Q: Which surface of the target does the binder cover?

A: A patch of strands and adjoining loops on a bacterial Ig-like domain-containing protein from an unclassified Pseudomonas. The binder is a nanobody. All structures and outcomes here come from computation, with nothing measured by experiment.

Q: These are the sequences, each numbered sequentially, without antibody numbering.

Target: MSTPIVDKPEIILPTEGAEESLRPTFIGTAIIGGKVTVALHDGTVLGSVDVMSSGQWQVPSLSSWEKGKYKVKARQNVGGVDSEWTELRTFTVVG

Starting nanobody: EVQLVESGGGLVQAGGSLRLSCVASGITVSKSALAWYRQPPGNERDWVATIYSGHIKYADSVKGRFTVSRDNAKNTLYLQMNSLEPEDTATYYCWDSLNRIWGQGTLVTVSS

Structure prediction before any mutation:
């Protein structure tokens, strides 16, 4: 079975090195019709959402985070095919 | 080709104000994910503020003193800096998150 290549999504917020409140929201762009998964660097899934008709996606935080430095990545699924993960995005939860 | 050109830096006394400009070409500032970063002498680049769509965020260290705005007719991003402190001394950079492009930077020196 062939597996076509799907482009990675883009993480827009937080921007590299940004400070976030205790409930960060992850915002980016991806292929319309796709589903985006956001995860910590260790693979812990933070959420999965459908890409909006604008091409934007958002993954809110359902609970407060501990203060500290974090790294997240995202990938998308289009038509049953997963993209590769993005490079890690670094940010700091400050409160 | 995307280009960002900062200007407006200079020497100012503590308590003073400056407005920095970032003139963009190859992108439309109203549709872009843009940010200000600063690099104090001998230190790493620190995030200052981000503007994207309806989202505007500031680092805690500048909140209430700095304001980001845009002039769509001039395709320009601004950073209004008030109540400047010596700790604000840095080279300030404009960043386009979507294209991953930095400007050349503009130096701000705040004297006591």
């Amino acid at each position: 079975m062939s597996t076509p290549i799907v482009d990675k999504p883009e993480i827009i917020l937080p921007t590299e090195g940004a400070e976030e409140s205790l409930r960060p929201t992850f915002i980016g762009t991806a292929i319309i019709g796709g589903k985006v998964t956001v995860a910590l660097h260790d693979g812990t899934v933070l959420g999965s959402v459908d890409v909006m008709s604008s091409g934007q996606w958002q993954v809110p935080s359902l609970s407060s985070w501990e203060k500290g430095k974090y790294k997240v990545k995202a990938r998308q699924n289009v038509g049953g095919v997963d993209s590769e993960w993005t490079e890690l995005r670094t940010f700091t939860v400050v409160g | 080709e995307v280009q960002l050109v900062e200007s407006g830096g200079g020497l100012v006394q503590a308590g003073g104000s400056l407005r920095l400009s970032c003139v963009a070409s190859g992108i439309t500032v109203s549709k872009s994910a843009l940010a200000w970063y600063r690099q104090p002498p001998g230190n790493e680049r620190d995030w200052v503020a981000t503007i994207y769509s309806g989202h505007i965020k500031y680092a805690d260290s500048v909140k209430g003193r700095f304001t980001v705005s845009r002039d769509n007719a001039k395709n320009t991003l601004y950073l209004q800096m008030n109540s400047l402190e010596p700790e604000d001394t840095a080279t300030y950079y404009c960043w386009d998150s979507l294209n991953r492009i930095w400007g050349q930077g503009t130096l701000v020196t705040v004297s006591s």

How do they meet?

A: The binder's CDR2 and CDR3 lie against the target's strand residues I12, L13 and I27, while its framework and CDR2 meet the loop from T15 to E20. This design is the first template, and any variant that ranks higher takes over.

Q: What does the first trial, Y52F in CDR2, do?

A: The ranking holds about level, so the template stays. Both rings pack against the target's I12 and L13, suggesting that the hydroxyl adds little here.

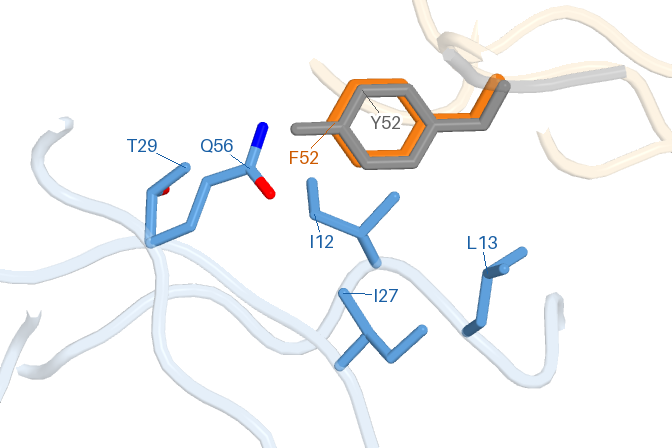
Y52F near the target's I12, L13 and Q56, with the old side chain gray, the new one orange and target residues blue. Dashes in these pictures mark polar contacts in a single prediction; some don't hold up in repeat predictions, and the text doesn't count them.

Q: And T50A/R100N, in CDR2 and CDR3?

A: It ranks far lower, with no reliable pose predicted. The binder's T50 hydrogen-bonds to the target's T15, which alanine's side chain cannot do. R100, near the target's like-charged R89, changes too, so the cause is unresolved.

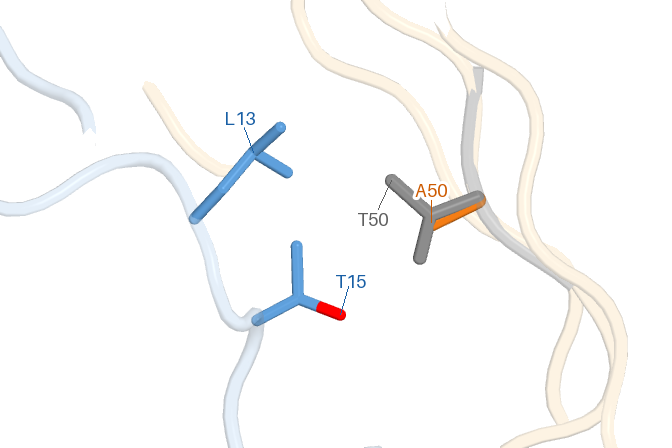
T50A overlaid on the template's pose, beside the target's L13 and T15.

Q: What about G54Q in CDR2?

A: It ranks higher and becomes the template. Neither residue touches the target consistently, so direct contacts don't explain the gain. In this model, the binder's Y52 also hydrogen-bonds to the target's Q56, and R100 forms a salt bridge with the target's E10.

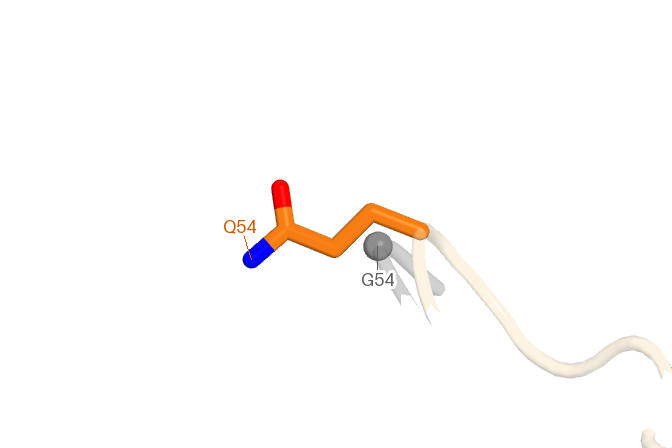
G54Q, with no target residue near enough to draw.

Q: How does H55Y/R100N fare?

A: Much lower, and its placement is uncertain. The binder's H55, in CDR2, rests on the target's L13 and I27. Asparagine at 100 cannot keep the salt bridge to E10, a possible cause, though neither substitution is tested alone.

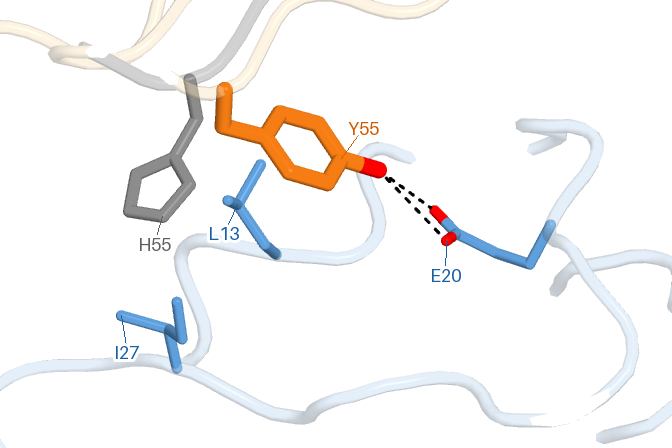
H55Y with the target's L13, E20 and I27.

Q: What happens with T50D/K57N, both in CDR2?

A: The design ranks far lower and finds no dependable pose. The binder loses K57's salt bridge to the target's E20 and gains a negative charge near an already acidic loop. Either could be costly.

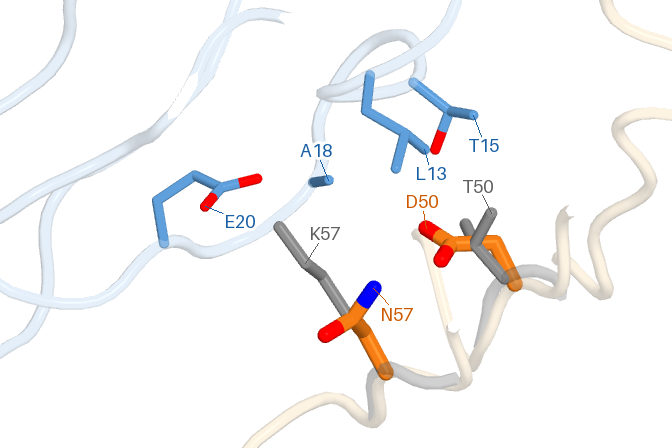
T50D/K57N overlaid on the template's pose, near the target's T15 and E20.

Q: And S97H/R100Y in CDR3?

A: This ranks much lower too. The binder's S97 only grazes the target, whereas histidine packs on the target's I12 and hydrogen-bonds to E10 and the backbone of I11. Tyrosine replaces R100's salt bridge to E10 with a hydrogen bond. The lost charge may matter, but the added contacts evidently don't guarantee a gain.

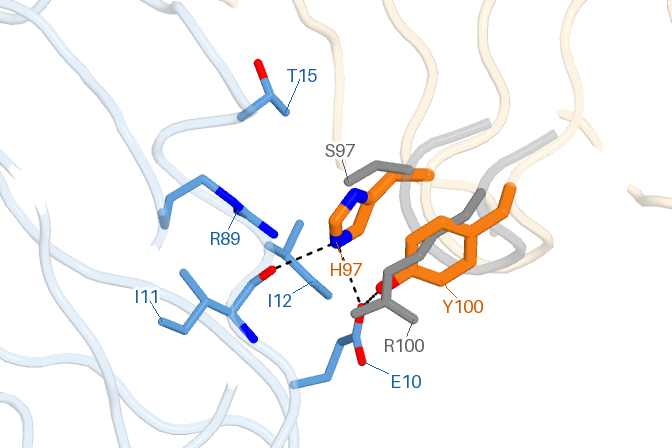
S97H/R100Y with the target's E10, I11, I12 and R89.

Q: Where does A59G/L98F land?

A: Far below the template. At the binder's position 59, in CDR2, both residues just brush the target's E19, and at 98, in CDR3, both pack against I12. These similar contacts leave the drop unexplained.

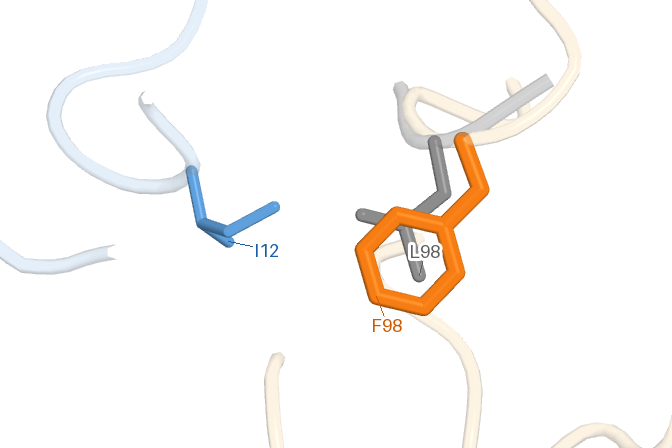
L98F beside the target's I12.

Q: What comes of S97K/R100H?

A: A far lower rank, without a trustworthy pose. Lysine brings length and positive charge near the target's R89, while mostly neutral histidine is a poor substitute in the salt bridge to E10. Both may contribute.

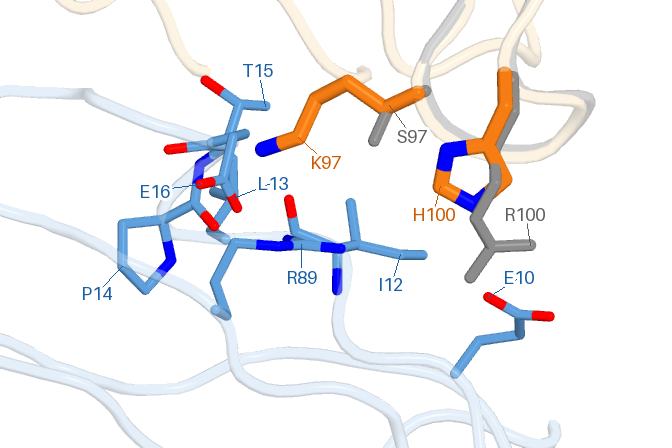
S97K/R100H overlaid on the template's pose, near the target's E10, I12 and R89.

Q: And Y52N/A59S?

A: It ranks much lower, and no convincing pose emerges. The binder's A59 hardly meets the target, but Y52 covers the target's I12 and L13. Swapping that ring for a small polar group is the likelier cause.

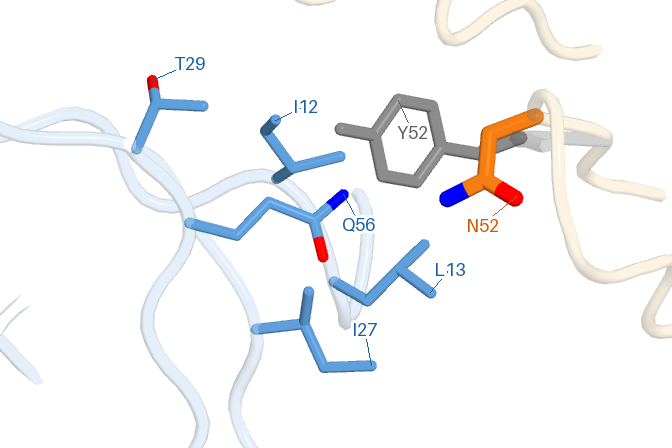
Y52N overlaid on the template's pose, by the target's I12, L13 and Q56.

Q: How about T50I/K57Y?

A: The rank falls far lower, with the binder's position unsettled. Isoleucine keeps threonine's branched shape but cannot hydrogen-bond to the target's T15, and tyrosine lacks the charge to pair with E20. Two polar links go at once.

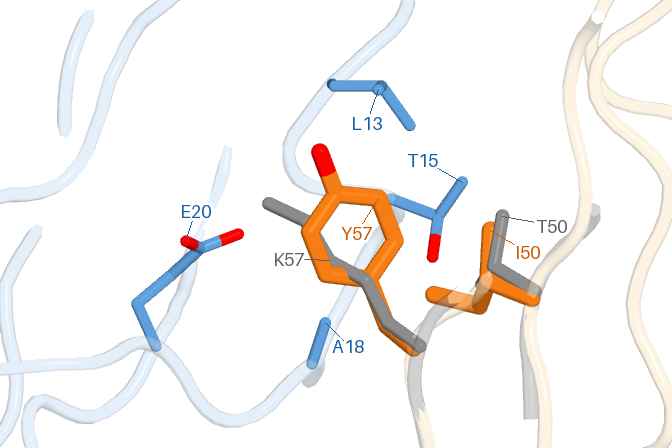
T50I/K57Y overlaid on the template's pose, near the target's T15 and E20.

Q: What does Y52W/H55W do?

A: It ranks higher, and both substitutions enter the template. The binder's W52 gives up the hydrogen bond to the target's Q56 but packs across I27, G28, T29 and Q56 as well as I12 and L13. W55 keeps L13 and I27 and adds Q56 and Q58. Nearby, the binder's T50 reaches L13 and its S53 hydrogen-bonds to Q56. The broad rings probably cover these strands more fully, though the credit cannot be divided.

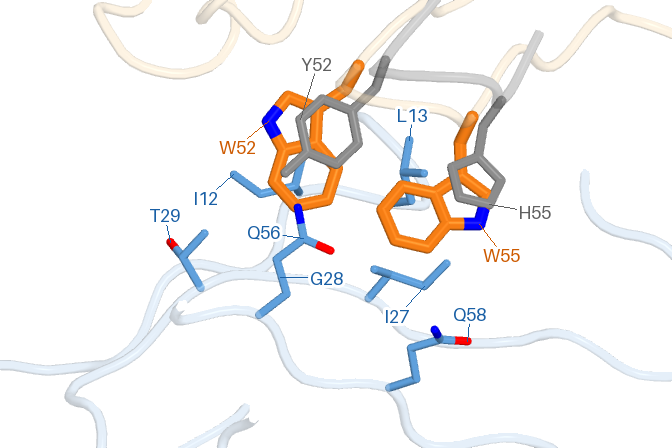
Y52W/H55W against the target's I12, L13, I27, G28, T29, Q56 and Q58.

Q: And T50R/L98D?

A: That pair ranks far lower, leaving no credible pose. Arginine may crowd the spot where the binder's T50 meets the target's L13 and T15, and aspartate puts a charge where L98 packs against the nonpolar I12.

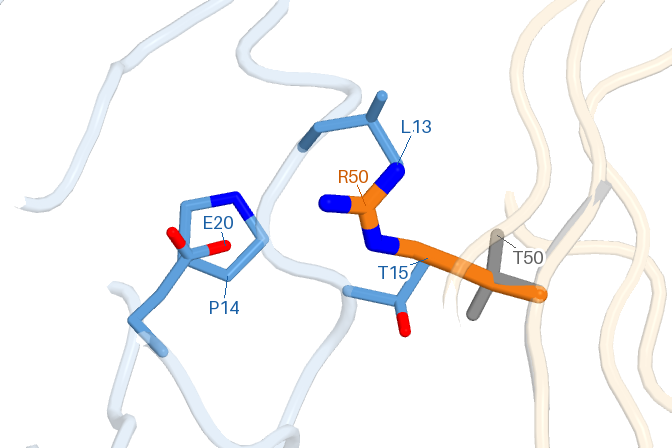
T50R overlaid on the template's pose, near the target's L13 and T15.

Q: What about S53E/R100K, in CDR2 and CDR3?

A: The variant ranks higher and is the new template. The binder's E53 only skims the target's Q56, losing serine's hydrogen bond. K100 stays near the target's R89, like the arginine, which in the preceding template already lacks its bridge to E10. The contacts don't account for the gain.

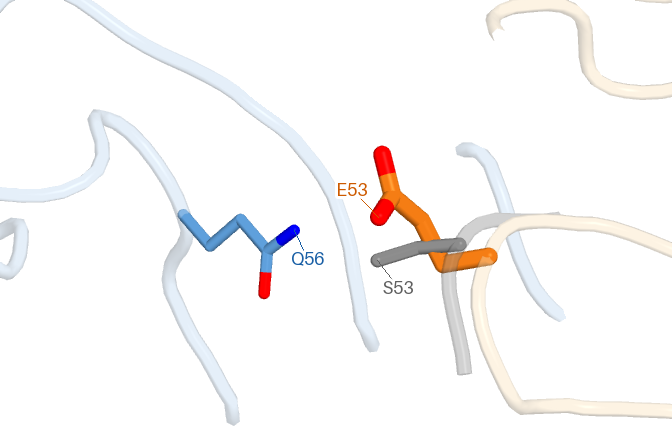
S53E beside the target's Q56.

Q: How does A59N/S97R turn out?

A: Much lower, with no well-defined pose. The binder's A59 lightly touches the target's E19, and S97 lightly touches T15 and R89. Larger residues may not fit, and arginine could repel R89.

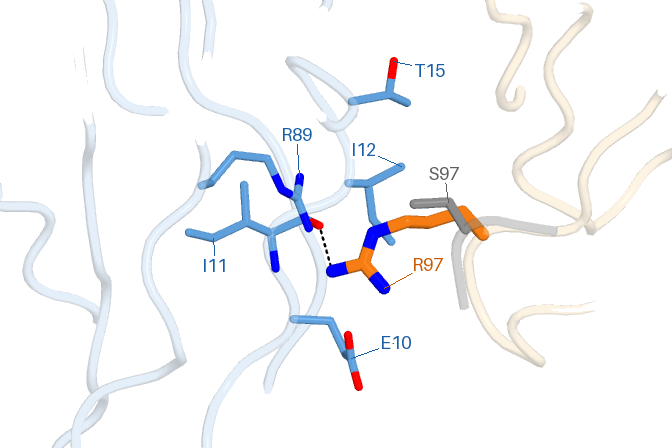
S97R with the target's E10, I12, T15 and R89.

Q: And A33F/A35F in CDR1?

A: It ranks far lower, and the complex cannot be placed reliably. The binder's alanines just reach the target's I12 and T15, respectively. Two bulky rings may push the partners apart or disturb the nanobody's own packing.

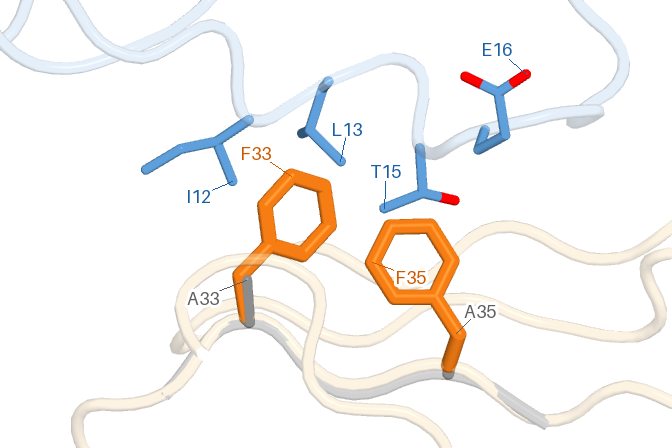
A33F/A35F overlaid on the template's pose, near the target's I12 and T15.

Q: What does W55Y do?

A: It ranks about the same, so W55 stays. Tyrosine keeps the packing on the target's L13 and I27, trading contact with Q56 for a hydrogen bond to Q58. This suggests that R100N drives the earlier drop with H55Y/R100N, although the template differs.

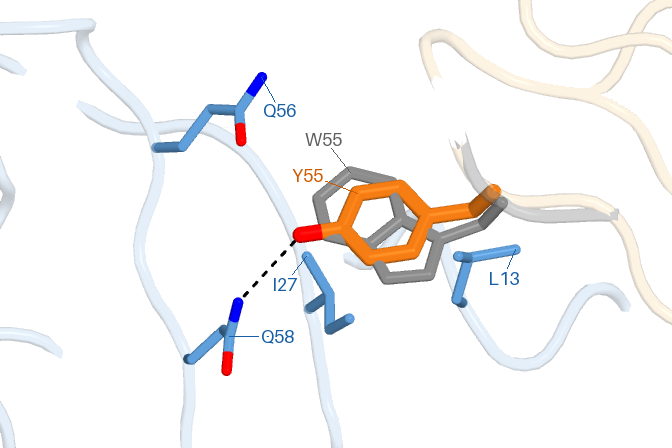
W55Y with the target's L13, I27, Q56 and Q58.

Q: Which design is best overall?

A: The one carrying Y52W/S53E/G54Q/H55W/R100K. It ranks far higher than the start, and its interface is predicted with confidence.

Final nanobody: EVQLVESGGGLVQAGGSLRLSCVASGITVSKSALAWYRQPPGNERDWVATIWEQWIKYADSVKGRFTVSRDNAKNTLYLQMNSLEPEDTATYYCWDSLNKIWGQGTLVTVSS

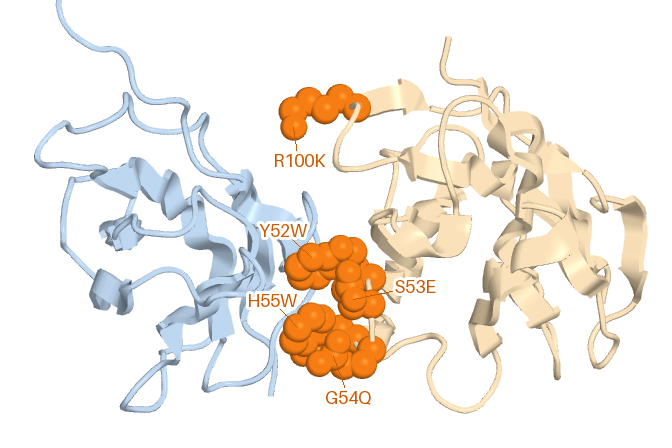
The final complex, with the target pale blue, the binder pale orange and side chains that differ from the start as orange spheres.

Q: So what does this target want from a binder?

A: The predictions favor broad aromatic cover over the target's I12, L13 and I27: tryptophan at the binder's 52, tryptophan or tyrosine at 55, and leucine at 98 against I12.

Along the target's loop, they favor keeping polar partners. The binder's T50 and W47 hydrogen-bond to T15, Y37 to the backbone of E16, and D60 through its backbone to E19, while K57 pairs with E20. Of these, only 50 and 57 are varied. Q54 helps without a steady contact, and E53 and K100 help as a pair.

The predictions argue against bulk at the binder's 33, 35 and 97, losing the ring at 52 or the positive charge at 100, and replacing T50, K57, A59 or L98. Each of those warnings rests on paired substitutions, so the cost of any single one remains an inference.